# Nanobody mutations against a Sphingomonas response regulator

The target was a response regulator from Sphingomonas.

Target sequence: MCHALIIEDEPFIALGIQDLLEEQGVDTVDIAATEDEAVHSALSRQPDLITADVTLLDGNGPAAVGKIRDELGEIPVIYITGTPDRIPSLPRSSAILIKPFSAGLFRKTFAEAVEGEASGC

Starting nanobody, numbered sequentially along the chain: QVQLQESGGGLVQAGGSLRLSCAASGGTLGNGIIAWFRQAPGKAREFAAGIIPLYDTTDYEDSVKGRFTISRDNAKNTMYLQMNSLKPEDTAVYYCAARQPDPDGVTYNWRAMDYWGKGTQVTVSS

In silico complex, binder last:
């Protein structure tokens, strides 16, 4: 079973990412709009993969991921950003996807991010 | 087909400096990722420094921050790694690598590089 967490505060964007993840065979998805909500969700059910928008209206995706990793250890993360001058730490990202992107690019990025991981994905 | 060739390695005493070069031929490095990796004896190859050319953004492995500087010269189709304050633990084979941009967008994944150089040895004596 593959469980993903989407950290995104725009609901239609989050639903679009959910559709793309489900096309990849992700079995269950949680959506969090804030750093606190993301941490709470991850502790409730540990994700096998996180997708995180870099910017949130209240907070940011990298901060949320950092808090999650402090509690649960390393989890594959795909960052999604439209703000390229605020790119997260490259060595600690599984992938960074720049908006706009196609479904095909998302599929390739997902496959590369989960490759070699001991995850349900 | 892009080919990458490293140069500038050698033996240096601790505290010294080296500048590595990575020349590309058969194509340009483009807007993808260009990076230096290193492999110490008996260890896995690891990321050291990278550039995202499209956004002129650089990043570094924590152990080399403040000591190493990655740069490029587009006119020469060449990437550089300036290594200062070298330590014996920096002893490794240094590889340059490049990832082409994807045709329908941009993604950055350090574990999926398309082209690798053959490596250049850096040895730092105590």

All structures and binding outcomes here came from computation, and none was measured in an experiment.

## I33L

The CDR1 mutation I33L was predicted to boost binding greatly over the starting nanobody. Ile33 had made no consistent contact with the target, and Leu33 only grazed target Leu90, while binder Asp102 stopped packing against target Lys108. These small shifts did not explain so large a gain. The candidate became the working design.

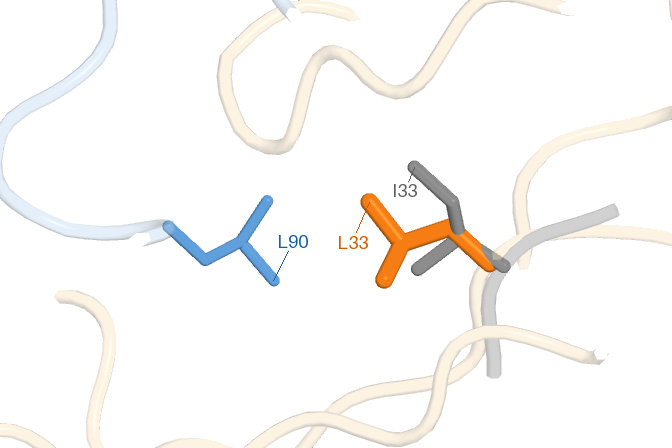
I33L beside target Leu90, with the old side chain in gray, the new one in orange and target residues in blue. Dashes in these pictures mark polar contacts in a single prediction; the text goes by what most predictions agree on, which may be fewer bonds.

## D102L

With D102L in CDR3, predicted binding was far weaker than for the working design. Asp102 had rested against target Leu105 and formed a salt bridge with target Lys108. Leucine is similar in shape but uncharged, so losing that ion pair was a likely cause. The candidate could not be placed reliably on the target and was dropped.

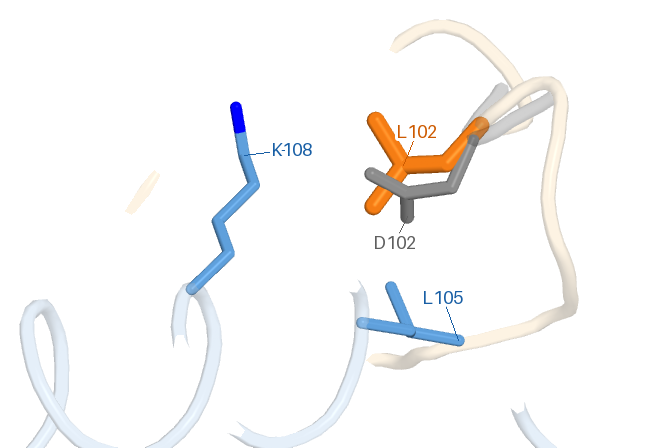
D102L near target Leu105 and Lys108.

## V106F

The CDR3 candidate V106F scored below the working design. Like the valine, Phe106 packed against target Ile98 and shared a backbone-to-backbone hydrogen bond with it. Binder Asp59 even gained a hydrogen bond to target Ser89. The contacts offered no clear reason for the decline, and Val106 stayed.

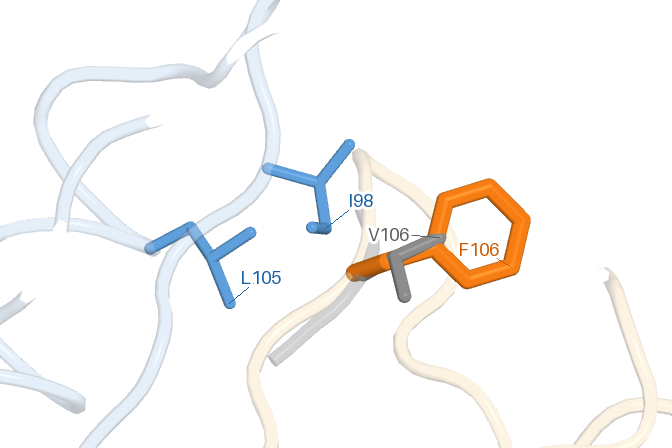
V106F with target Ile98 and Leu105.

## D104F

D104F, also in CDR3, made a much poorer predicted binder. Asp104 had sat against target Ser102 and hydrogen-bonded to it, whereas Phe104 only brushed target Ser102 and Leu105. Binder Tyr108 also lost its packing on target Ile98. A bulky ring with no polar group probably made a poor partner for the small serine, and the mutation was discarded.

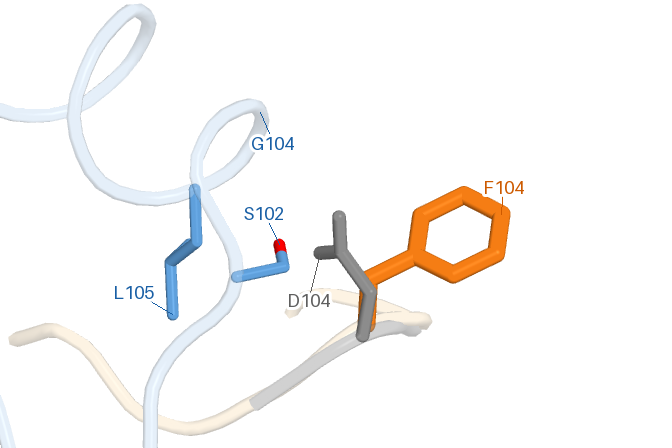
D104F alongside target Ser102, Gly104 and Leu105.

## D104N

The more conservative D104N was predicted to bind worse than the working design. Asparagine keeps the size of aspartate and can form hydrogen bonds, yet Asn104 lost the bond to target Ser102 and made only glancing contact with that residue and target Leu105. This suggested that the charged carboxylate, a stronger acceptor than an amide, mattered here. Asp104 was retained.

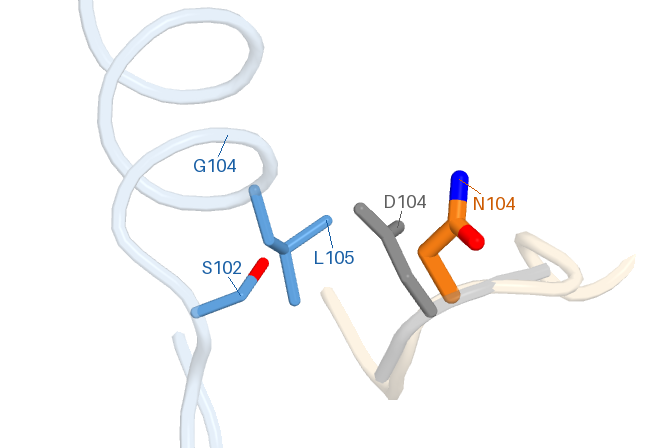
D104N next to target Ser102, Gly104 and Leu105.

## L54K and D102F

Together, L54K in CDR2 and D102F in CDR3 were predicted to diminish binding sharply. Leu54 had packed on target Pro84 and Ile87, but Lys54 found no lasting contact. Phe102 lay against target Leu105 and Lys108 without being able to form the salt bridge, and binder Trp110 lost a hydrogen bond to the backbone of target Ser93.

Giving up either the hydrophobic patch or the ion pair could have been costly, and this candidate did not separate the effects. Neither mutation was kept.

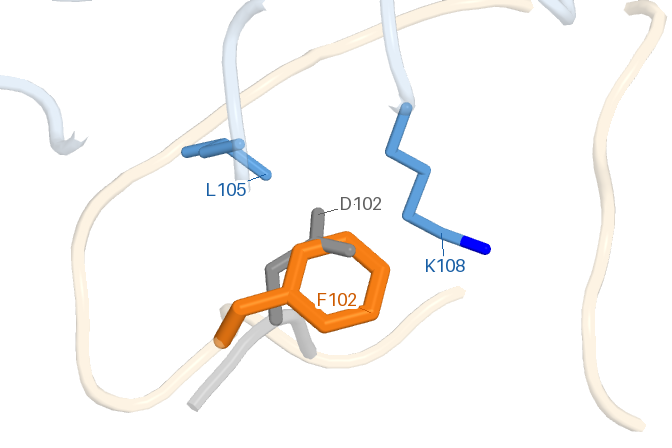
D102F with target Leu105 and Lys108.

## A112D

A112D in CDR3 scored far below the working design. Ala112 had packed against target Glu112, and the candidate yielded no dependable model of the complex. An aspartate there would bring one negative charge up to another, so repulsion was a plausible explanation. The alanine remained.

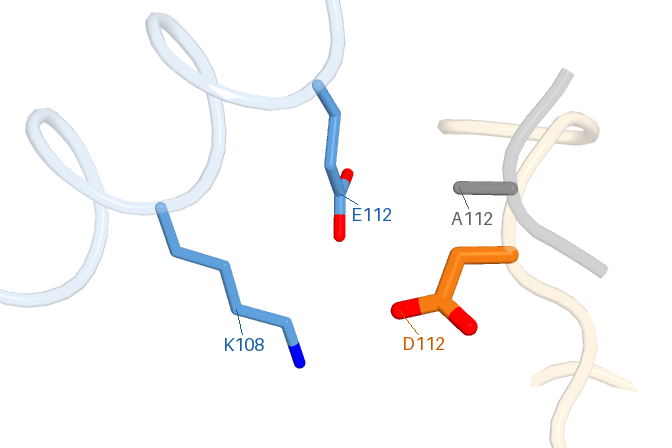
A112D near target Lys108 and Glu112.

## Y108L

The CDR3 mutation Y108L gave a better predicted binder. Tyr108 had packed on target Ile96 and Ile98, both in strands, and its backbone had hydrogen-bonded to that of Ile96. Leu108 preserved both interactions with Ile96 but no longer reached Ile98.

Next door, binder Thr107 gained packing on target Thr109 and lost its hydrogen bond to the target Ile96 backbone. Binder Phe47 and Asp59 came away from target Leu90. A compact, branched side chain may have fitted this hydrophobic surface more comfortably, although the contacts alone did not account for the gain. The working design now carried I33L and Y108L.

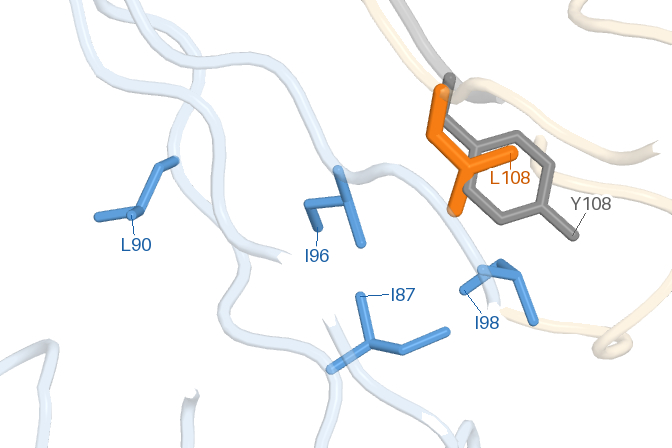
Y108L among target Ile87, Leu90, Ile96 and Ile98.

## L108M

Predicted binding was much weaker with L108M. Met108 held the backbone hydrogen bond and the packing with target Ile96, and extended to target Ile87 and Ile98. Binder Thr107 also regained its bond to the target Ile96 backbone and packed on target Leu105. The broader contact gave no explanation for the loss, and showed that touching more of the target did not ensure a better prediction. Leu108 stayed.

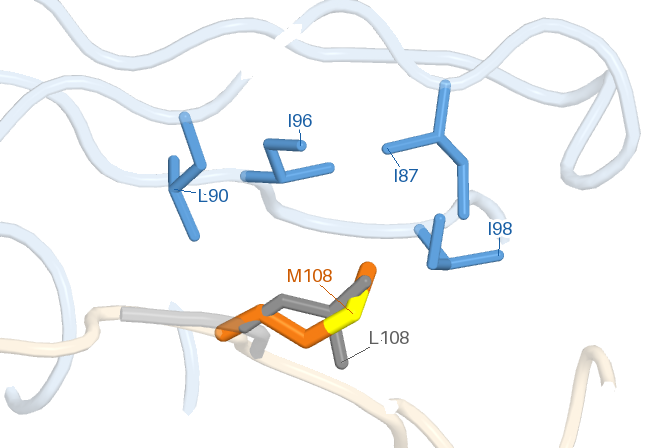
L108M amid target Ile87, Leu90, Ile96 and Ile98.

## D104M

D104M was predicted to diminish binding. Met104 still lay against target Ser102 but lacked the aspartate's hydrogen bond. Elsewhere, binder Glu61 gained a salt bridge with target Arg92, and binder Tyr55 lost contact with target Ile87. As with phenylalanine and asparagine, the missing bond to the serine was the likeliest cause, and the candidate was set aside.

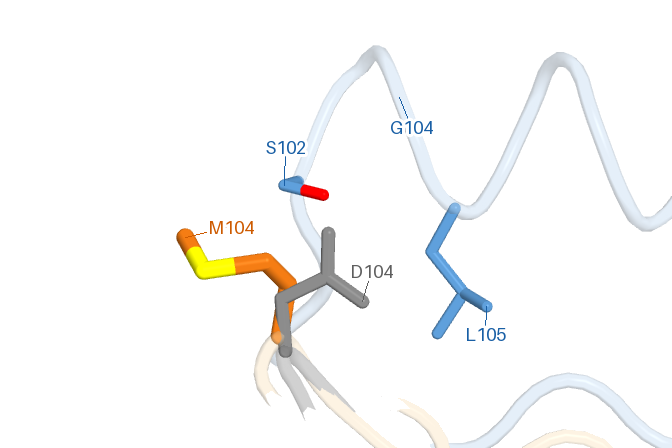
D104M beside target Ser102, Gly104 and Leu105.

## G105I

The CDR3 candidate G105I was a far poorer predicted binder than the working design. Binder Gly105 had only skimmed target Leu105, and with isoleucine the complex could not be modelled with confidence. Glycine takes up little room and allows backbone angles that a β-branched residue resists, so crowding or loop strain may have been responsible. The glycine was kept.

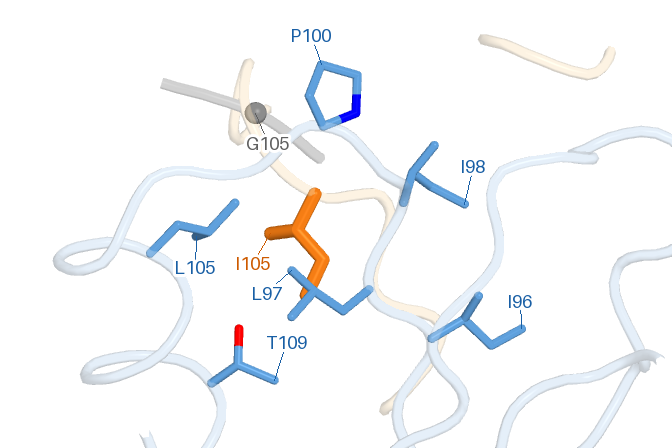
G105I laid onto the earlier design's pose, near target Ile96, Ile98 and Leu105.

## G105T and N109L

Combining G105T and N109L in CDR3 led to far weaker predicted binding. Gly105 had lightly touched target Leu105 and Asn109 had packed on target Ala95, but the candidate had no reliable placement from which to read new contacts. Threonine is β-branched like isoleucine and may have disturbed the loop in the same way. The effect of N109L alone remained unknown, and both mutations were dropped.

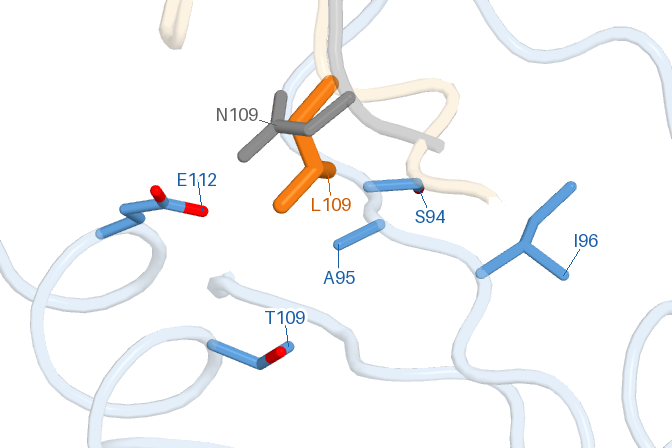
N109L laid onto the earlier design's pose, near target Ser94, Ala95 and Ile96.

## D102T

D102T was predicted to bind much worse than the working design. Thr102 made no stable target contact, giving up both the salt bridge with target Lys108 and the packing on target Leu105. Binder Val106 also lost its backbone hydrogen bond and packing with target Ile98. Binder Leu108 and Tyr55 picked up contact with Ile98, with Tyr55 leaving target Ile87. A neutral hydroxyl apparently could not replace the charge, and Asp102 was retained.

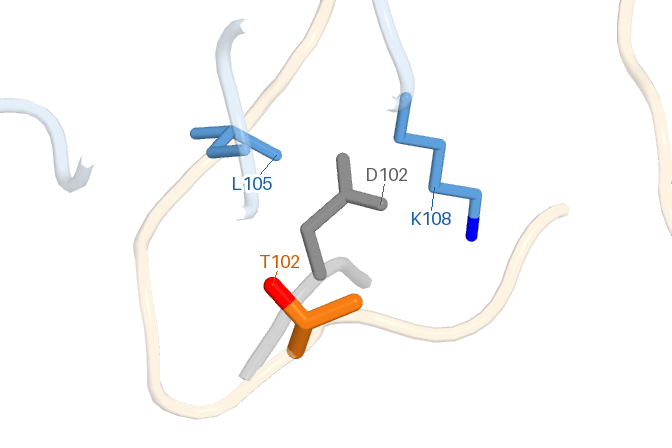
D102T near target Leu105 and Lys108.

## D102I

The candidate with D102I scored far below the working design and was not kept. As with leucine, no trustworthy bound arrangement emerged. Isoleucine might seem a natural neighbor for target Leu105, but it offers nothing to the charge of target Lys108. The result again pointed to the salt bridge as the main contribution of Asp102.

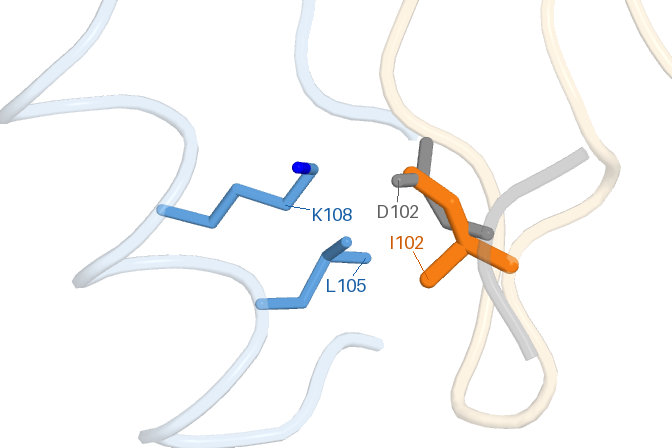
D102I alongside target Leu105 and Lys108.

## D59N

In CDR2, D59N was predicted to diminish binding greatly. Asp59 had hydrogen-bonded to target Ser89 in the working design, while Asn59 made only faint contact with target Ile87. As at binder position 104, the amide seemed a poor substitute for a carboxylate facing a serine. Asp59 stayed.

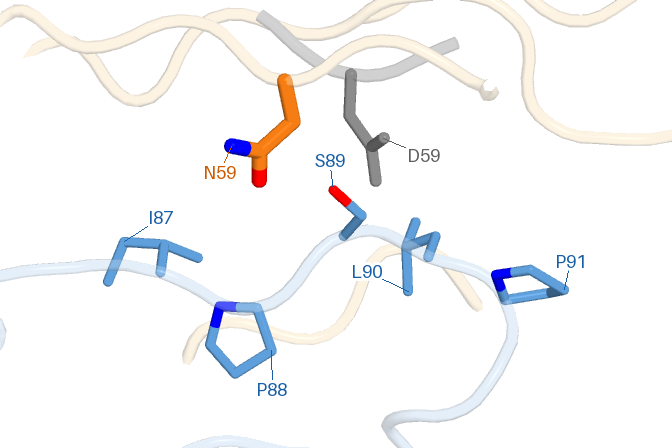
D59N beside the target stretch from Ile87 to Pro91.

## R99N

R99N in CDR3 produced a much poorer predicted binder. Arg99 had formed a salt bridge with target Glu112 despite lying close to the like charge of target Lys108. The shorter, neutral Asn99 had no persistent contact with the target.

Binder Asp104 also lost its hydrogen bond to target Ser102, and binder Thr107 its packing on target Thr109. New packing appeared from binder Phe47 and Asp59 to target Leu90, and from binder Tyr55 to target Ile98. The salt bridge was probably worth more than any relief from repulsion, and the arginine was kept.

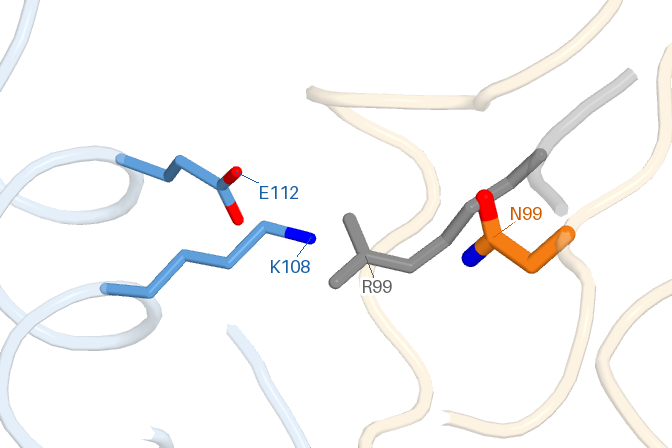
R99N with target Lys108 and Glu112.

## L108N

With L108N, the nanobody was predicted to bind far worse. Asn108 kept the backbone hydrogen bond and packing with target Ile96, but neighboring Thr107 lost both its hydrogen bond and its packing with target Thr109. Binder Phe47, Asp59 and Tyr60 engaged target Arg92 through packing, a salt bridge and a backbone hydrogen bond, respectively.

Placing an amide against a hydrophobic surface may have been unfavorable. Hydrophobicity could not be the whole requirement, however, since methionine had also fared badly. Leu108 remained.

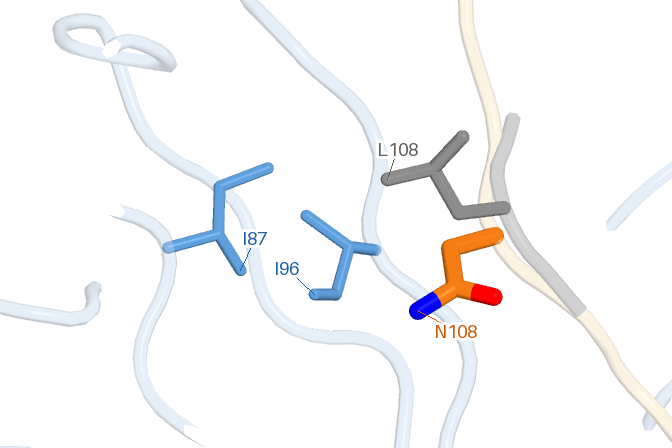
L108N next to target Ile87 and Ile96.

## T107S and R111E

The CDR3 pair T107S and R111E was predicted to boost binding over the working design. Ser107 kept the threonine's hydrogen bond to target Thr109, while its packing moved from that residue to target Leu105. Arg111 had lain against target Arg92, whereas Glu111 only brushed target Arg92 and Ser93.

Target Arg92 gained a salt bridge with binder Asp59 and packing from binder Phe47 and Trp110, while binder Leu108 stopped packing on target Ile96. Removing a positive charge beside Arg92 may have helped it settle against the nanobody, but neither mutation was tried alone, so the gain belonged to the pair. Both were carried forward.

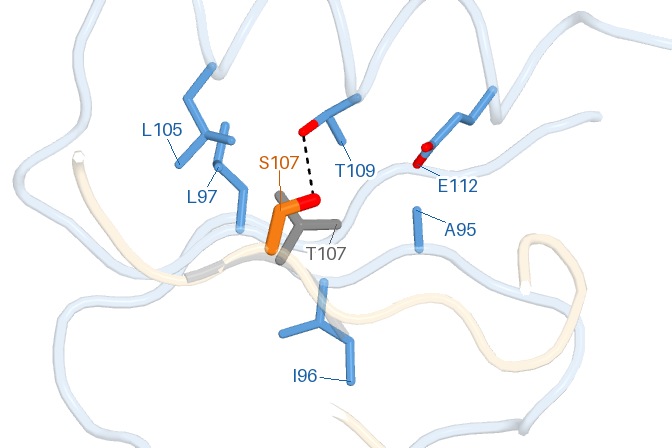
T107S near target Ile96, Leu97, Leu105 and Thr109.

## The final design

The best design combined I33L, T107S, Y108L and R111E. Its predicted binding was far stronger than that of the starting nanobody, and its interface was modelled with confidence.

Final sequence: QVQLQESGGGLVQAGGSLRLSCAASGGTLGNGLIAWFRQAPGKAREFAAGIIPLYDTTDYEDSVKGRFTISRDNAKNTMYLQMNSLKPEDTAVYYCAARQPDPDGVSLNWEAMDYWGKGTQVTVSS

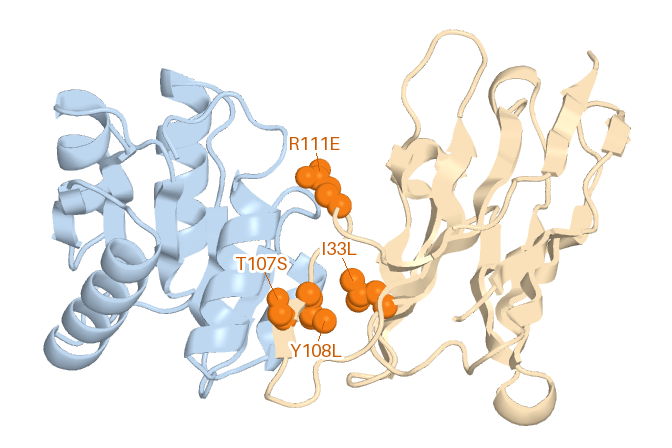
The whole final complex, with the target in pale blue, the binder in pale orange and the side chains that differ from the start as orange spheres.

## What this target wants from a binder

The predictions favored a CDR3 that paired its backbone with a target strand and matched the charges nearby. Binder Val106 and Leu108 made backbone hydrogen bonds to target Ile98 and Ile96, with their side chains against target Ile98 and Ile87, respectively. Compact, branched hydrophobic residues suited both positions: valine was preferred to phenylalanine at 106, and leucine to tyrosine, methionine and asparagine at 108.

Around this core, the models favored binder Asp102 opposite target Lys108, Arg99 opposite target Glu112, and Asp104 accepting a hydrogen bond from target Ser102. A hydroxyl at binder position 107 reached target Thr109. At the other end, binder Asp59 and Glu61 formed salt bridges with target Arg92, flanked by Phe47 and Trp110, while binder Tyr55 covered target Pro84 and Ile87. Leucine was favored at binder position 33 despite its minimal contact, and Glu111 was supported only in combination with Ser107.

The predictions argued against neutral replacements at binder positions 59, 99, 102 and 104, even asparagine for aspartate where it was tried. They also disfavored a β-branched residue in place of Gly105 and an acid in place of Ala112. Extra contacts were a poor guide on their own, since several candidates gained them and still had weaker predicted binding.